A largely helical protein surface poses an awkward chemical problem: a binder has to cover exposed aliphatic and aromatic side chains while accommodating the charged and polar groups between them. Here that surface belonged to a bacterial ATP-dependent Clp protease adapter protein, and the binder was a nanobody. Every structure was computed, and every verdict rests on a prediction about the interface, with no affinity measured.

Target sequence: MLYFDRNKNFDLLSKAIIDKELKDLFQTEKSKKYAVILHNDRFNSVEYVTKVIKDVFNYSMSKSIWLMLKAHFTGKSTLWIGSQKKAEEKKNKMISYGPDPGMVHRGAQPLQVTVEQCE

Starting nanobody: QVQLQESGGGLVAAGGSLRLSCAASGNISSFLLMGWYRQAPGKERELVASIVSDGNTVYADSVKGRFTISRDNAKNTVYLAMASLKPEDTAVYYCAAGNRINPSSAGNLEGMYQYWGQGTQVTVSS

Numbering runs sequentially along each chain, without an antibody scheme. At the start, the nanobody's CDR2 lay against the target's S62, W66, L69, K70 and F73, while CDR3 covered a stretch including V46, E47, I65, M68 and H72. All substitutions were in the nanobody, and each mutant was built on and compared with the incumbent, the best design up to that point.

The model suggested that N56W with N108Q left affinity far lower than before. N56 in CDR2 had rested against the target's W66, whereas N108 in CDR3 had no lasting contact. The mutant could not be placed reliably. Tryptophan may have been too bulky beside W66, but the two substitutions were not separated.

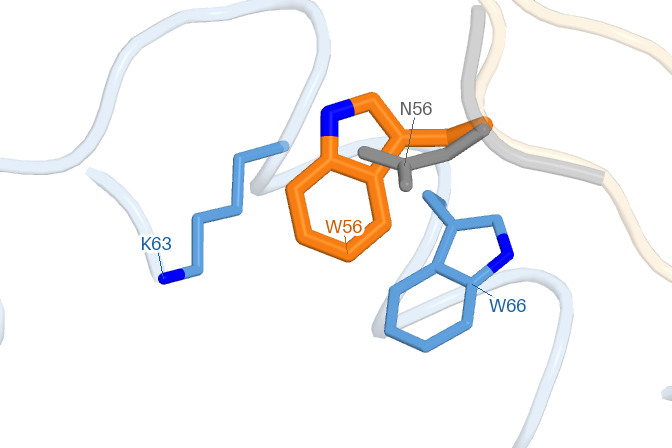
N56W near the target's K63 and W66, with the old side chain gray, the new one orange and target residues blue. These views use one predicted model apiece and draw its polar contacts as dashes; a bond that most other predictions lack is treated as absent in the text.

For S104G with S105G, the model expected binding to rise. Neither CDR3 serine had engaged the target consistently. Afterwards G104 still did not, and G105 only grazed the target's S45 and M103. Such light contact explains little; glycine's wider range of backbone angles may have let the loop settle better. The pair became part of the incumbent.

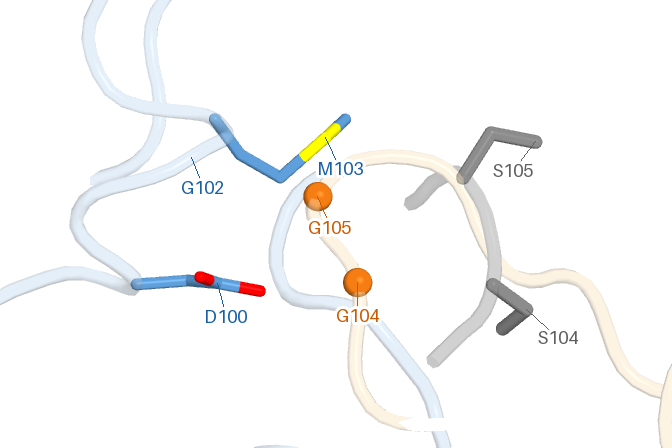
An overlay of S104G and S105G, with the target's D100, G102 and M103.

Upon G105P with N108Y, the complex was predicted to form about as readily. Proline lost the faint contact with the target's S45 and M103, and tyrosine brushed the target's V46 just as asparagine had. The aromatic ring found no extra packing, and the incumbent stayed.

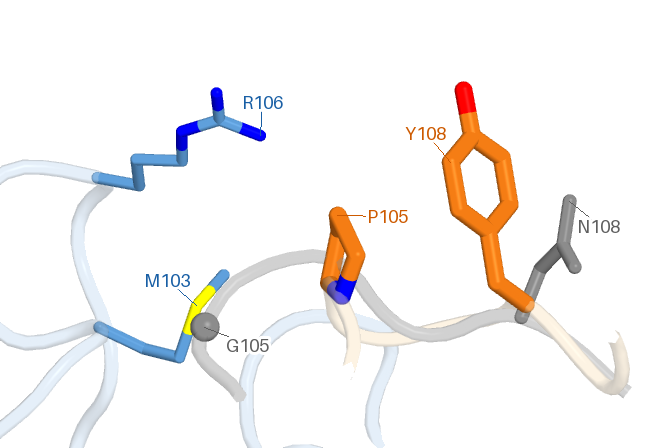
An overlay of G105P and N108Y, with the target's M103 and R106.

N56W with G104Y left modelled affinity far lower. N56 had lain against the target's W66 and G104 had made no regular contact, but the mutant had no dependable binding geometry. This repeated collapse with W56 cast suspicion on the tryptophan, although tyrosine could also have disturbed CDR3.

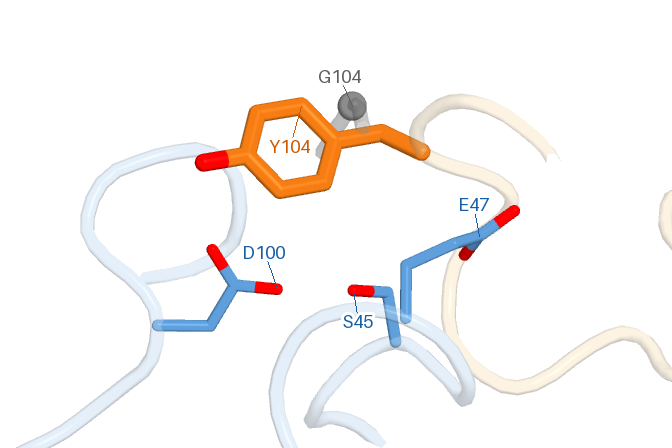
An overlay of G104Y, with the target's S45, E47 and D100.

For G104E with A106E, binding was expected to fall steeply. Neither CDR3 position had held a contact, and the model found no convincing placement afterwards. The loop ran near the target's acidic E47 and D100, so repulsion of the added carboxylates is a plausible cause, as is the loss of glycine's flexibility.

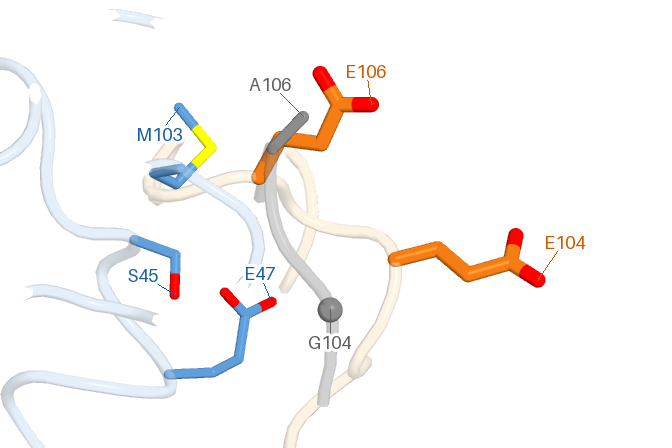
An overlay of G104E and A106E, with the target's S45, E47 and M103.

Upon S50H, the computed complex formed far less readily. This CDR2 serine had only skimmed the target's L69, yet replacing it alone left no trustworthy binding mode. Probably there was no room for an imidazole ring. A residue that contributes little contact can still matter by being small.

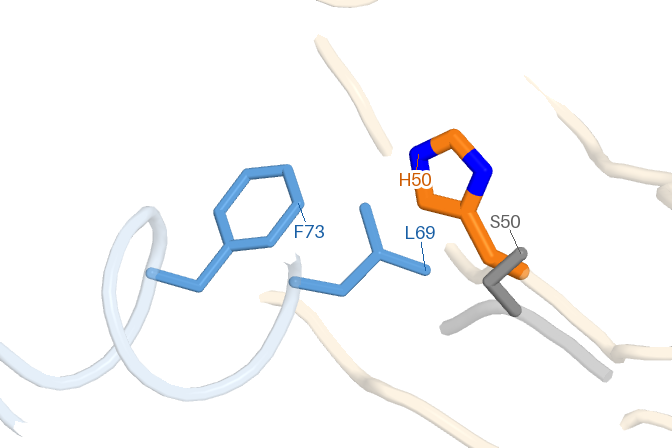
S50H beside the target's L69 and F73.

The model suggested that V52L with N56F left affinity far below the incumbent's. In CDR2, V52 had fitted against the target's S62 and W66, with N56 also against W66. The mutant could not be docked with confidence. Both side chains grew around the same indole, so crowding seems likely, though neither can be blamed alone.

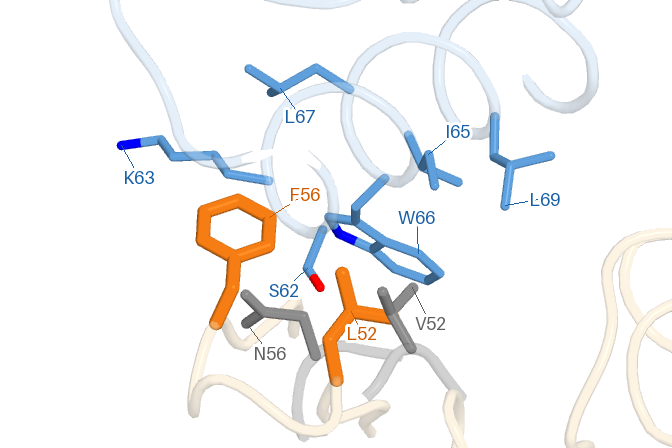
V52L and N56F with the target's S62, K63, I65, W66, L67 and L69.

For T57H with V58I, the model expected binding to fall. The hydrogen bond from position 57 to the target's W66 survived, as a backbone interaction can when the side chain changes. I58 kept valine's contacts with the target's L69 and F73 and also reached K70. These CDR2 contacts did not explain the loss.

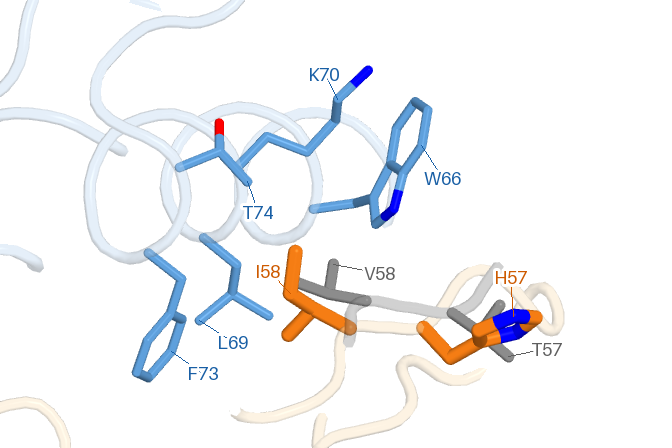
T57H and V58I with the target's W66, L69, K70, F73 and T74.

Upon A106S, the complex was predicted to form more readily. Alanine had stayed clear of the target, and serine only grazed E47, but the neighbouring G107 gained a backbone hydrogen bond to that glutamate. The nanobody's L32 and V58 also picked up the target's M61 and K70, respectively. The small polar side chain may have helped reseat CDR3, and it was carried forward.

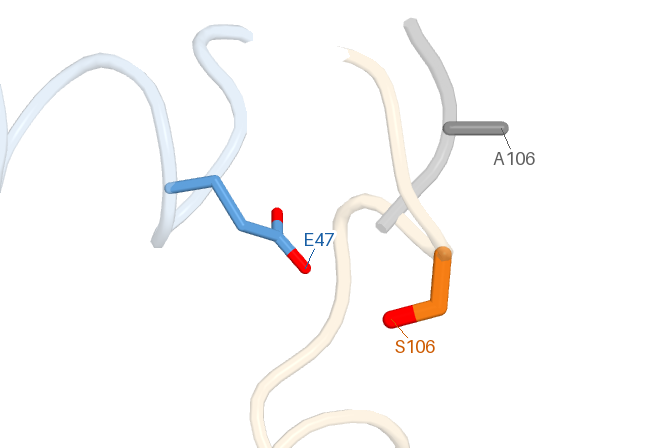
An overlay of A106S, with the target's E47.

G107T with L109P left predicted affinity higher than before. T107 gave up glycine's hydrogen bond to the target's E47 but nestled against R42 and F43. P109 kept leucine's contacts with the target's L69 and H72 and added V46 and F73. Nearby, the nanobody's S106 formed a backbone-to-backbone hydrogen bond with V46, and its I101 met the target's T50.

Threonine offers a methyl group for packing, while proline combines a compact nonpolar ring with a restrained backbone. Either or both could have improved the fit of CDR3, and they entered the incumbent together.

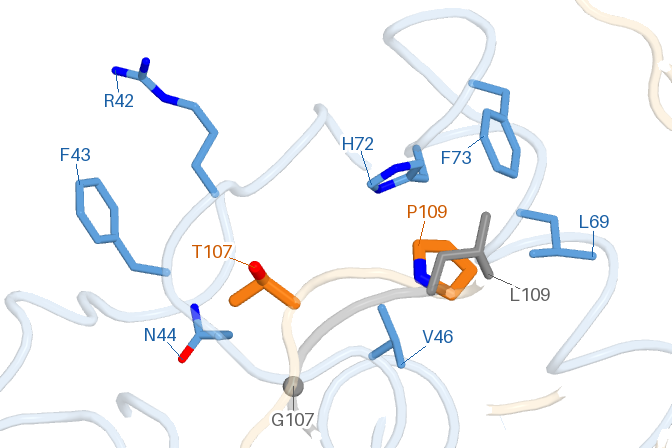
G107T and L109P with the target's R42, F43, N44, V46, L69, H72 and F73.

For N56Y with Y113M, binding was expected to drop sharply. N56 had sat against the target's W66, and Y113 in CDR3 had lightly touched L69; the mutant yielded no credible arrangement. Tryptophan, phenylalanine and tyrosine at 56 had now all accompanied collapse. That suggests a poor site for aromatics, although each came with a second substitution.

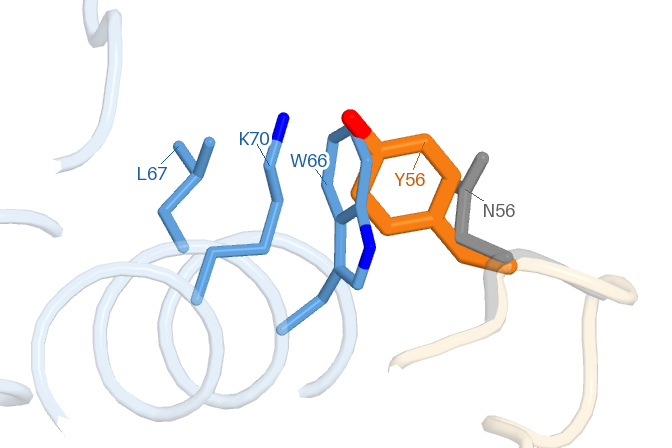
An overlay of N56Y, with the target's W66, L67 and K70.

Upon R100K, the modelled complex formed about as readily. Neither arginine nor lysine at this CDR3 position engaged the target persistently, and the positive charge was conserved. There was little for the interface to register, and R100 was retained.

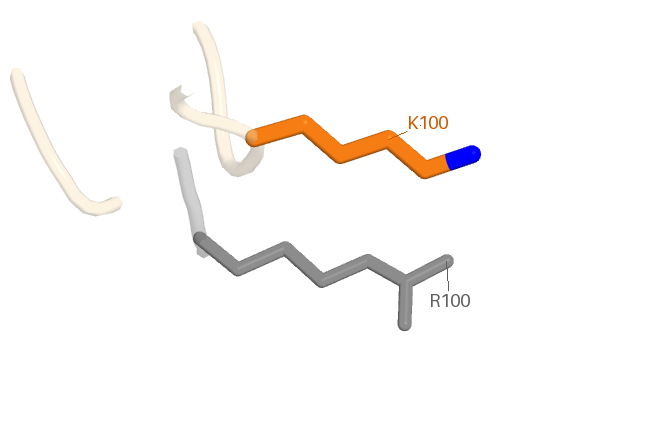
R100K, with no target residue near enough to be drawn.

The model suggested that S53D with G105R left affinity about where it was. In CDR2, D53 turned a light touch on the target's S62 into a hydrogen bond. G105 had brushed the target's S45, E47, M103 and R106, whereas R105 formed a salt bridge with D100 and lay against G102 and M103. The nanobody's L32 and L33 also gained contacts with S62 and L69, respectively. The cost of desolvating charges may have offset these additions, and neither substitution was kept.

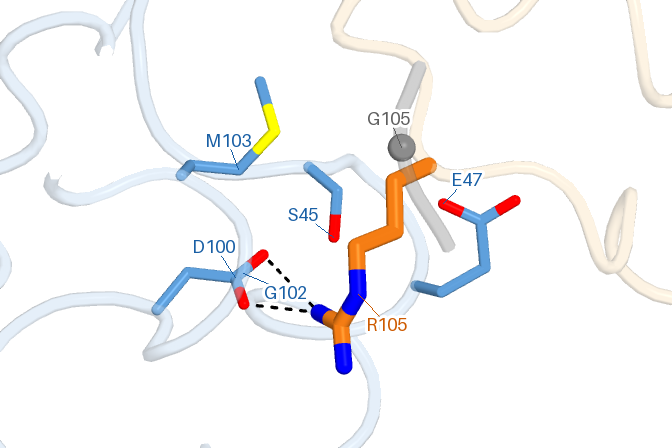
G105R with the target's S45, E47, D100, G102 and M103.

For M34T, the model expected binding to hold. This CDR1 position had no sustained target contact with either side chain. The nanobody's M112 lost its contact with the target's V46, apparently at little cost, and the incumbent was unchanged.

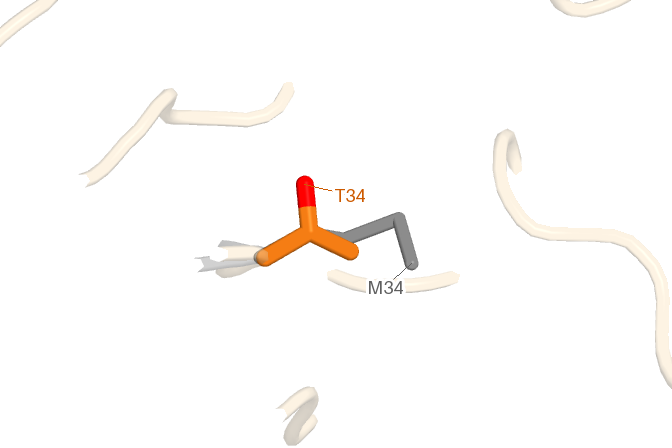
M34T, with no target residue within drawing range.

Upon V52I, the complex was predicted to form as readily as before. Isoleucine met the target's S62 and W66 just as valine had. An extra carbon was therefore tolerated in a side chain that stayed beta-branched, but it brought no advantage, and valine remained.

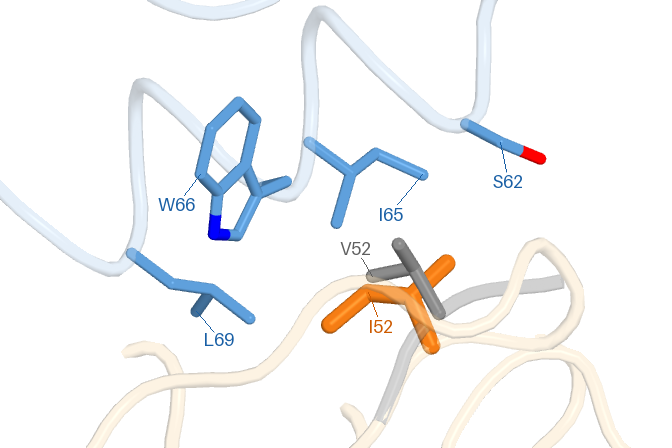
V52I with the target's S62, I65, W66 and L69.

M112I left computed affinity lower than before. Methionine in CDR3 had spanned the target's V46, I65 and M68, while isoleucine reached only V46. New contacts from the nanobody's L33 to L69, and from its G104 backbone to E47, did not compensate. The shorter, branched side chain probably could not extend across this hydrophobic patch as flexible methionine did.

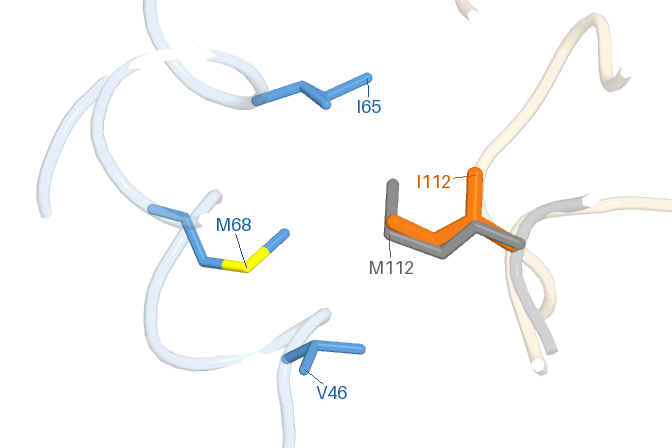
M112I with the target's V46, I65 and M68.

For G105P alone, binding was expected to hold. Proline exchanged glycine's scattered light contacts for firmer packing against the target's M103, and the G104 backbone gained a hydrogen bond to E47. Since a rigid residue did about as well, flexibility at 105 appeared unnecessary in this version of the loop. The incumbent kept its glycine.

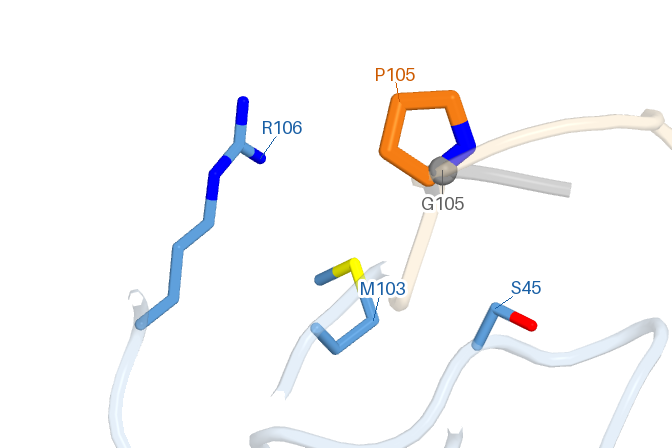
G105P with the target's S45, M103 and R106.

Upon G105T, the predicted complex again formed about as readily. Threonine also settled against the target's M103 in place of glycine's glancing contacts, and was not adopted. Proline, arginine and threonine had all reached that methionine without a net gain, suggesting a permissive edge of the interface.

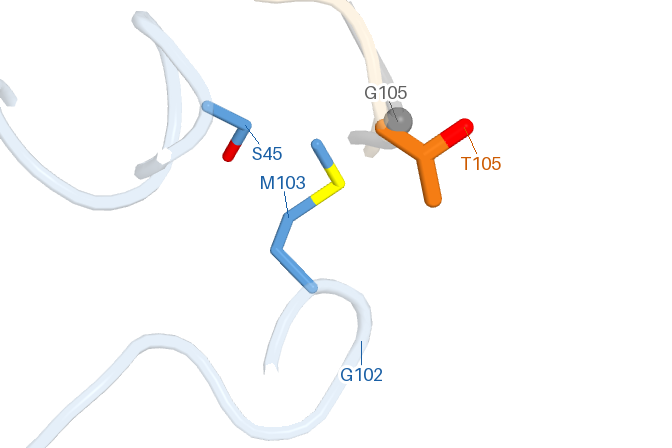
G105T with the target's S45, G102 and M103.

The best design overall carried S104G, S105G, A106S, G107T and L109P, all in CDR3. It was predicted to bind far better than the starting nanobody, although the model was only moderately confident in its interface.

Final nanobody: QVQLQESGGGLVAAGGSLRLSCAASGNISSFLLMGWYRQAPGKERELVASIVSDGNTVYADSVKGRFTISRDNAKNTVYLAMASLKPEDTAVYYCAAGNRINPGGSTNPEGMYQYWGQGTQVTVSS

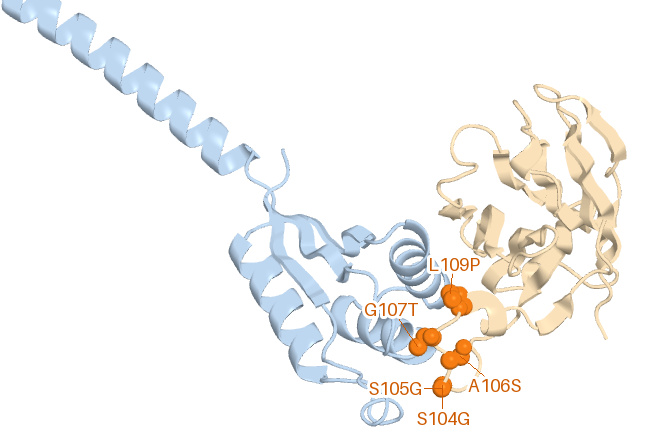
The whole final complex, with the target pale blue, the binder pale orange and side chains that differ from the start as orange spheres.

On this target, the predictions favored a close-fitting, largely hydrophobic interface supported by backbone hydrogen bonds. CDR2 did best with compact residues: a small serine at 50, valine or isoleucine at 52 against the target's S62 and W66, and N56 beside W66. T57 supplied a backbone hydrogen bond to W66, and V58 covered L69, K70 and F73. The nanobody's L32 and framework L47 added nonpolar contact with I65 and F73, respectively.

In CDR3, the favored arrangement had I101 against the target's E47 and T50, glycine at 104, and a small polar S106 whose backbone paired with V46. It combined T107 against R42 and F43 with P109 among V46, L69, H72 and F73, and it needed methionine's reach at 112 to cover I65 and M68. Position 105 accepted varied side chains.

The predictions argued most directly against histidine at 50 and isoleucine at 112. On the evidence of paired substitutions, they also disfavored aromatics at 56, glutamates at 104 and 106 together, and T57H with V58I. Extra contacts at the rim, even a salt bridge, were not enough to raise predicted affinity.